Reading a nanobody interface with cysteine dioxygenase

A tryptophan on a helix marks this site on cysteine dioxygenase type I from Alphaproteobacteria, and the starting nanobody rests both CDR2 and CDR3 against it. Every structure and outcome here is computed, and nothing has been measured. Numbering is sequential along each chain, with no antibody scheme.

Target: MTALSYATLPEMQAWATGIMQRQPDYVIGDDYLRRWWVIPRNEHVNVYLHEILKSDDDRAMHDHPWANTSFLVFGSYIEHTPEGSFVRMAGETIQRAANALHRLEVIPGEQAISLFMTGPKVREWGFQCEHGWVHWEDFTSPDGRTTGRGCGEHGELSPVTHPGQPREVFA

Starting nanobody: QLQLVESGGGLVQAGGSMRLSCAASGFTYGDAMGWHRQAPGKQRELVAKIVDGRIKYDDSVKGRFTISRDNTKNTVYLQMNSLKVEDTAVYYCAAFDPDFDPLEYYWGQGTQVTVSS

This is the structural model for those sequences.
């Protein structure tokens, strides 16, 4: 992308800092991810500013219900994929198909802020386990179980949800 | 800012009916909504939810309770028929984003439902 096309990284950083002056529109988990709606939420396109404060659950990579694009405005994180693990840094754009698997890991001392853009919902999403793909509802199921089944089936489960903890928190 | 406000609770005779409403603000599209309840001395438990148009009921309320949603008003309803004394509980409206973190619920303040014999 050339300087003649769109905003520069410093311009995007100033813009994001301005938005973050107000409280997040949505806080996921126990301060795991903060979300600002850049535009009103709708069924066609969504644009979010995310502050990523804690790593995804490390039990499995997950996919998404929509194609998505991340632009990192500040900081860095590690993106784990089936093809490898990559440090993603401010200024990078990452485009992902809905079925692309990943999980994110925060880097201590790095404040990761991303602009996250999605298309319309086109599928159900879930987690890739050793024995196969598991729908998010089955992975996170609270039916008589308080911590979700994860990749395992049937068994004694803890009643406690641990936002921001690798075992029991999801992105 | 996300807010959920329940209404419609109160006292009702066993066998009676009651309708709960939950008005949501800050929620628009793609969000899941539902109802949970907490009886005295018990854990909060699912009653009914709507996720992407799929409806799930706890077995104890199937055939008696009906959940519905009016997206134009951002409101979810729980129609409770054939009420039993064991349905006595505080009923909480819940919402979550099934596409990001389906275990992190936002809760209303609750509304008391008391079923007398």
């Amino acid at each position: 992308m050339t300087a003649l096309s769109y905003a520069t990284l410093p311009e995007m950083q100033a813009w994001a800092t301005g938005i973050m002056q107000r409280q997040p529109d949505y806080v996921i988990g126990d301060d795991y991810l903060r979300r600002w709606w850049v535009i009103p939420r709708n069924e066609h396109v969504n644009v979010y500013l995310h502050e990523i404060l804690k790593s995804d659950d490390d039990r499995a990579m997950h996919d998404h219900p929509w194609a998505n694009t991340s632009f990192l405005v500040f900081g860095s994180y590690i993106e784990h994929t089936p093809e490898g693990s990559f440090v993603r840094m401010a200024g990078e754009t990452i485009q992902r198909a809905a079925n692309a698997l990943h999980r994110l890991e925060v880097i201590p001392g790095e404040q990761a802020i991303s602009l996250f853009m999605t298309g319309p919902k086109v599928r159900e999403w879930g987690f890739q386990c050793e024995h196969g793909w598991v729908h998010w509802e089955d992975f996170t199921s609270p039916d008589g179980r308080t911590t979700g089944r994860g990749c395992g089936e049937h068994g004694e489960l803890s009643p406690v949800t641990h936002p921001g903890q690798p075992r029991e928190v999801f992105a | 800012q996300l807010q959920l406000v329940e209404s419609g609770g109160g006292l009702v005779q066993a066998g009676g009916s009651m309708r709960l409403s939950c008005a949501a603000s800050g929620f628009t599209y793609g969000d899941a909504m539902g109802w949970h309840r907490q009886a005295p001395g018990k854990q909060r438990e699912l009653v009914a939810k709507i996720v992407d148009g799929r409806i799930k009921y706890d077995d104890s309320v199937k055939g008696r309770f009906t959940i519905s949603r009016d997206n134009t008003k951002n409101t979810v309803y729980l129609q409770m028929n054939s009420l039993k004394v064991e349905d006595t509980a505080v009923y909480y409206c819940a919402a979550f984003d099934p596409d990001f973190d389906p275990l992190e619920y936002y809760w209303g303040q609750g509304t008391q439902v008391t079923v007398s014999s």

1. Q: The binder's K56, in CDR2, has no lasting contact with the target. What does K56R do? A: Computed binding holds level, and lysine stays. Arginine finds no steady partner either, which probably explains the tie.

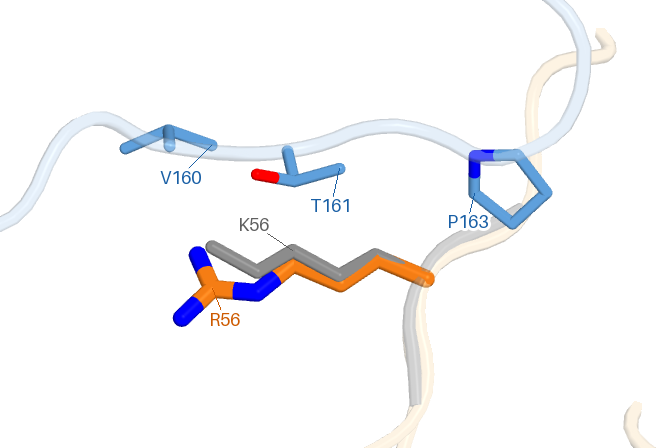
K56R near target V160, T161 and P163, with the old binder overlaid on the new pose: old side chain gray, new orange, target residues blue. Only one of the repeated predictions is pictured each time, with dashes for its possible hydrogen bonds; a bond that most other predictions lack is treated as absent in the text.

2. Q: F100 in CDR3 nestles among target I28, L33, R35, H50, W66 and F116. How does F100M fare? A: It ranks about the same and is not kept. Methionine's placement is uncertain, but another hydrophobic side chain may be able to stand in for the ring.

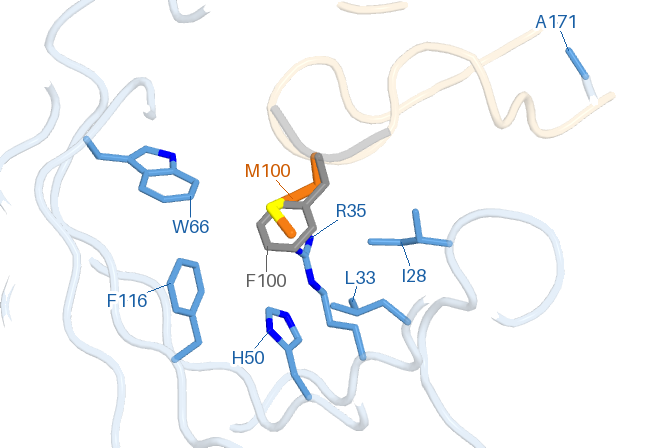
F100M among target I28, L33, R35, H50, W66 and F116.

3. Q: D99 in CDR3 lies against target P65 and forms a salt bridge with target K121. What follows from D99W? A: The candidate ranks lower and is dropped. No reliable structure emerges, so lost charge and added bulk are only possible causes.

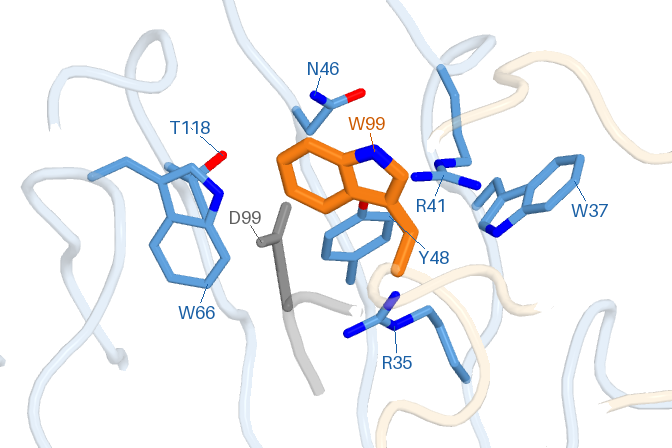
D99W overlaid on the earlier pose, near target R35, W37, R41 and W66.

4. Q: D52 in CDR2 pairs with target K121 but sits near the like charge of target E124. What about D52Y? A: The ranking hardly moves, and aspartate stays. The binder shifts, tyrosine only grazes K121, and binder D99 loses its own bridge to that lysine. Relief from repulsion may offset these losses.

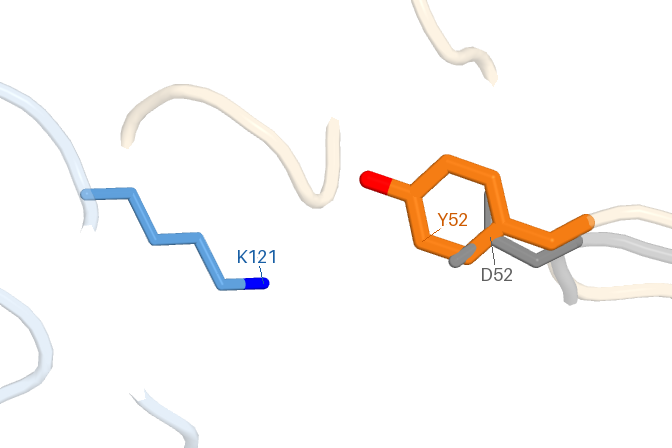
D52Y beside target K121, with the old binder overlaid on the new pose.

5. Q: P102 in CDR3 just brushes target W125 and T140. How does P102M compare? A: Computed binding goes down, so proline remains. The model cannot place methionine with confidence; perhaps proline's constrained backbone helps shape the loop.

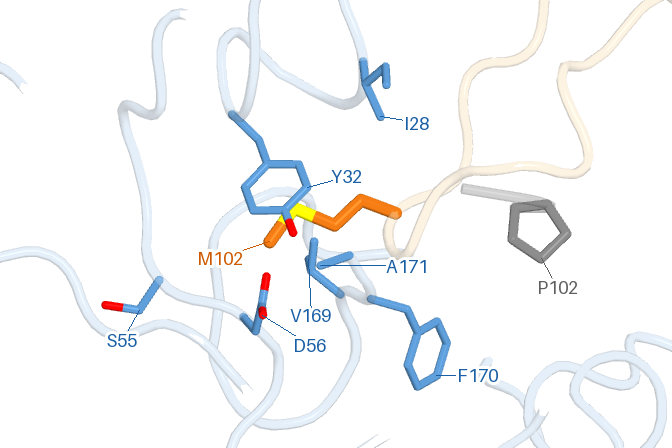
P102M overlaid on the earlier pose, near target I28, Y32, D56 and F170.

6. Q: Y106 in CDR3 leans on target Y26 and hydrogen-bonds to the backbone of target V27. What does Y106H bring? A: This candidate scores below the best design so far and is set aside. Without a dependable pose, the contacts offer no explanation.

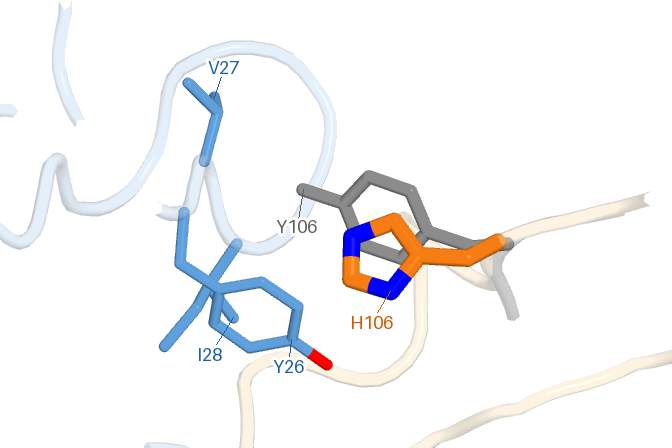
Y106H overlaid on the earlier pose, beside target Y26, V27 and I28.

7. Q: D31 in CDR1 forms a salt bridge with target R41. What happens with D31L? A: Computed binding goes up sharply, making this the best design so far. Leucine scarcely reaches R41, so direct contact does not explain the gain. Possibly the aspartate costs more to strip of water than its bridge repays.

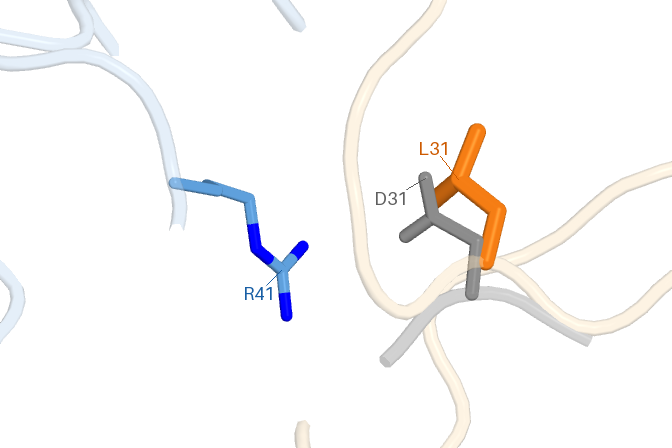
D31L beside target R41.

8. Q: With L31 carried forward, its CDR1 neighbour G30 lightly touches target R41. How does G30Y fare? A: It ranks far lower, and glycine stays. The pose is unresolved, but the loop may need glycine's flexibility or lack room for a ring.

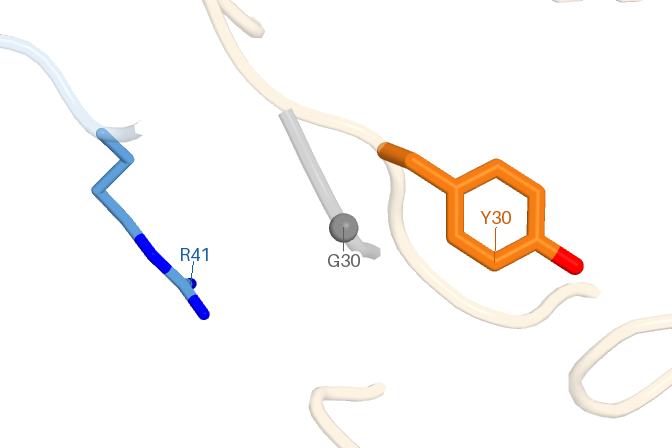
G30Y beside target R41.

9. Q: L103 in CDR3 only skims target G144. What does L103P do? A: The candidate is less likely to bind, by the model, and is not kept. Yet proline settles against target W136 and T140, and binder F27 meets target P40. These added contacts leave the drop unexplained, though backbone strain is a possibility.

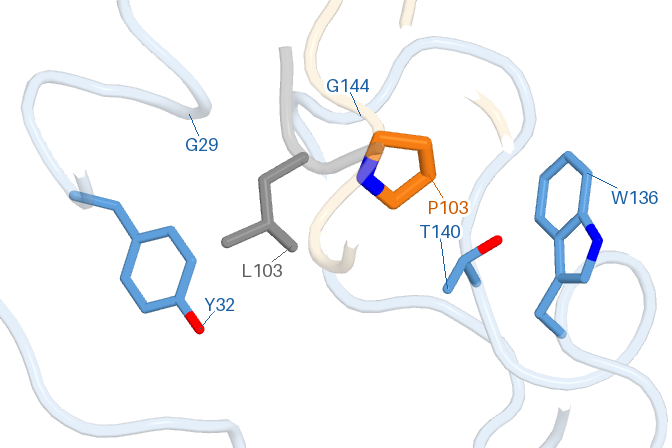
L103P near target W136, T140 and G144.

10. Q: From the same L103, at the edge of target G144, where does L103I lead? A: The modelled interface improves, and the swap joins D31L in the best design so far. Isoleucine contacts target W125, W136 and T140. Branching closer to the backbone probably fits its hydrophobic bulk against the tryptophans.

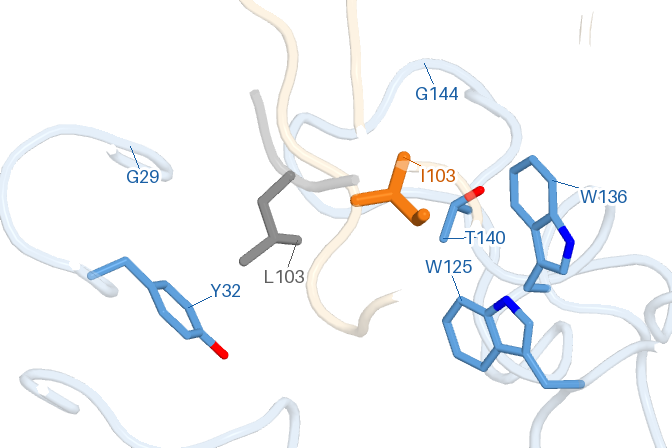
L103I near target W125, W136, T140 and G144.

11. Q: R54 in CDR2 makes a salt bridge with target E137. What is the effect of R54Y? A: Computed binding goes down steeply, so arginine remains. Tyrosine hydrogen-bonds to E137 and rests on target H162, but these neutral contacts apparently cannot replace the charge pair.

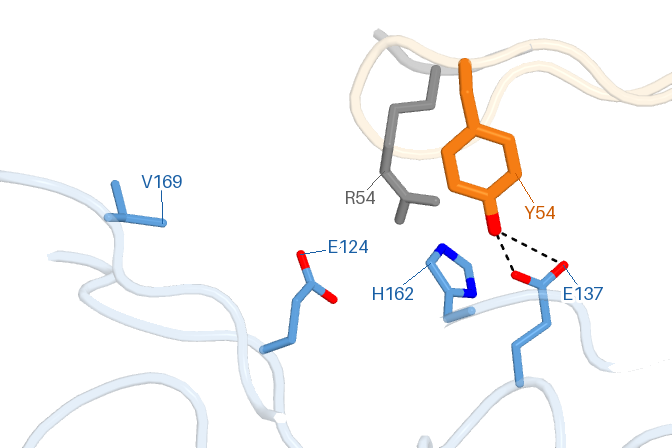
R54Y near target E124, E137 and H162.

12. Q: P102 in CDR3 now sits against target I28 and Y32. How does P102A compare? A: It scores far below the best design so far and is discarded. Alanine keeps Y32 but not I28, while binder D101 parts from target W125 and F127. Proline likely braces the loop and positions its neighbour.

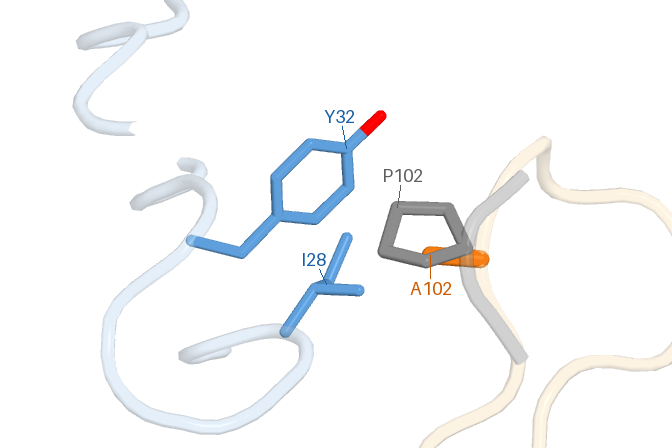
P102A beside target I28 and Y32.

13. Q: D101 in CDR3 touches target H62, W125 and F127, close to the like charge of target D56. What comes of D101P? A: The result is roughly a tie, and aspartate stays. Proline retains H62 and W125, binder F100 gains target L33, and binder Y105 hydrogen-bonds to the backbone of target P142. These gains and the removed repulsion may balance losing F127.

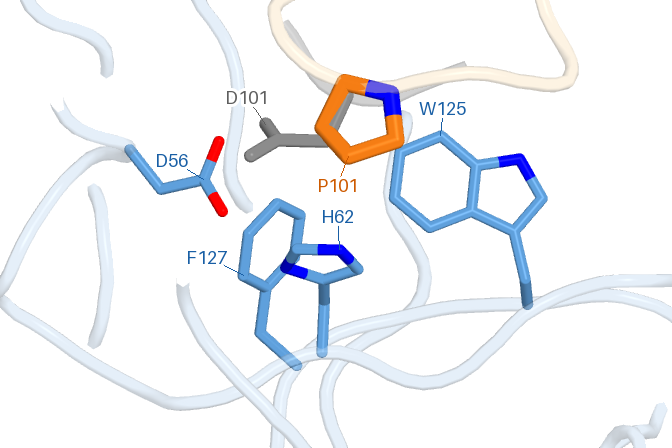
D101P among target D56, H62, W125 and F127.

14. Q: F100 in CDR3 is now surrounded by target R35, Y48, H50, W66 and F116. What does F100Q do? A: The modelled interface deteriorates greatly, so phenylalanine stays. Glutamine instead lies against target Y26 and I28, hydrogen-bonding to the former. Binder L31 loses target Y26, and binder D101 loses target F127 while gaining a hydrogen bond to target H62. Given methionine's earlier tie, the pocket seems to favor hydrophobic filling.

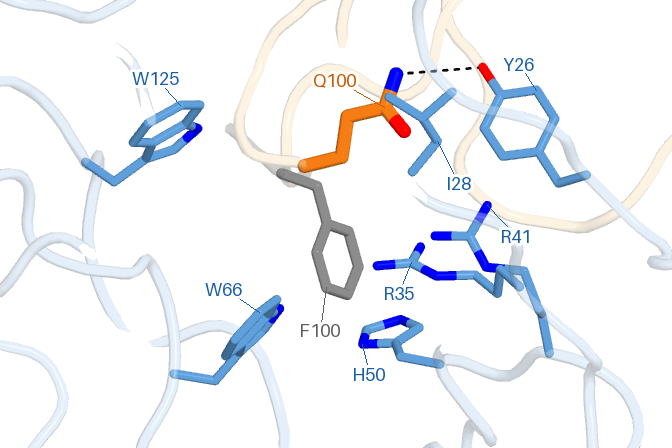
F100Q near target Y26, I28, R35, H50 and W66.

15. Q: I103 in CDR3 rests on target W125, W136 and T140. How does I103S fare? A: It ranks lower and is left behind. Serine merely brushes target T140 and G144. Binder D101 leaves target D56, H62 and W125 for Y32, and binder F100 picks up target I28 and L33. A small polar group probably cannot hold the loop against the tryptophans.

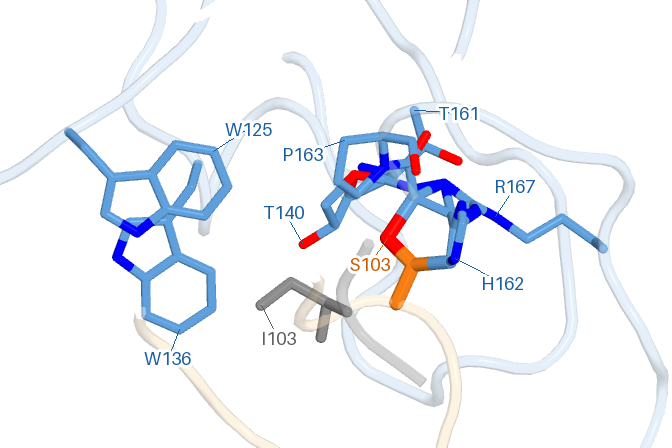
I103S near target W125, W136 and T140.

16. Q: Threonine branches as isoleucine does, but carries a hydroxyl. What does I103T do where I103 meets target W125, W136 and T140? A: The candidate is far less likely to bind, by the model, and isoleucine remains. The pose shifts, threonine grazes target T140, G144 and R145, and binder D101 moves away from target D56, H62 and F127. Branching seems insufficient without hydrophobic bulk, though why the drop exceeds serine's is unclear.

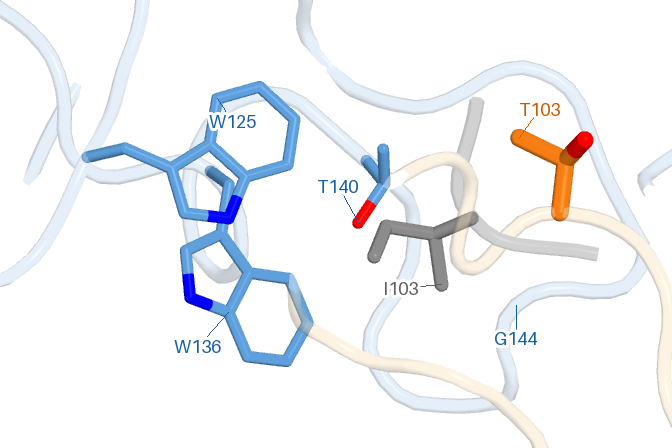
I103T near target W125, W136, T140 and G144.

17. Q: Y106 in CDR3 now lies along target Y26 and V27, still bonded to the V27 backbone. What does Y106H do in a binder carrying L31 and I103? A: Computed binding is essentially unchanged, and tyrosine is retained. Histidine preserves the Y26 contact and the hydrogen bond, which may suffice here. Its earlier loss suggests that this swap's effect depends on the rest of the binder.

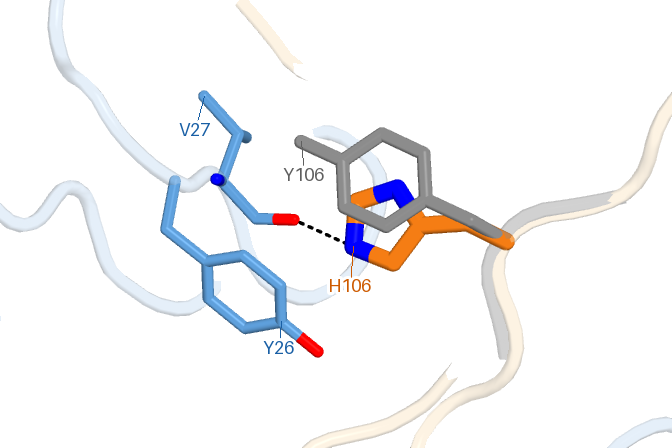
Y106H beside target Y26 and V27.

The best design overall carries D31L and L103I. It ranks far higher than the start, and its predicted interface is moderately confident.

Final nanobody: QLQLVESGGGLVQAGGSMRLSCAASGFTYGLAMGWHRQAPGKQRELVAKIVDGRIKYDDSVKGRFTISRDNTKNTVYLQMNSLKVEDTAVYYCAAFDPDFDPIEYYWGQGTQVTVSS

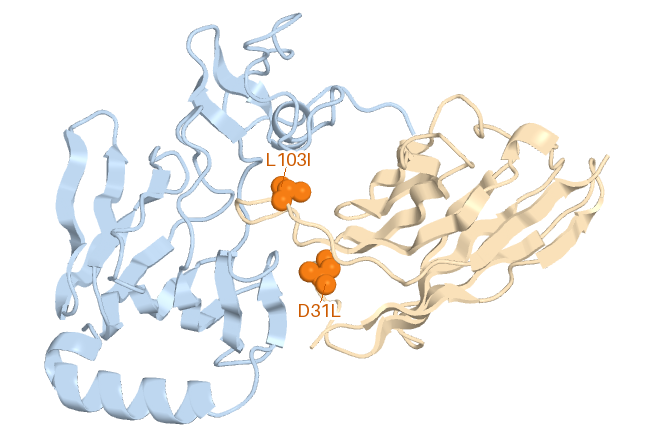
The final complex, with the target pale blue, the binder pale orange, and the side chains changed by D31L and L103I as orange spheres.

The predictions favor an interface carried mainly by CDR3. Binder position 100 suits a hydrophobic side chain for the pocket around target H50, W66 and F116. Proline does best at 102, and isoleucine at 103, against target W125 and W136. Binder V51, F96 and P98 also cover W136, though no swap tests them. At 106, tyrosine is the safer ring for meeting target Y26 and the V27 backbone.

Around this core, the model favors charge pairing of binder R54 with target E137, and of binder D99 with target R41 and K121. In CDR1, however, it prefers leucine to aspartate at 31, with glycine beside it at 30. The swaps it disfavors put large aromatics at binder positions 30, 54 or 99, polar side chains at 100 or 103, methionine or alanine at 102, or proline at 103.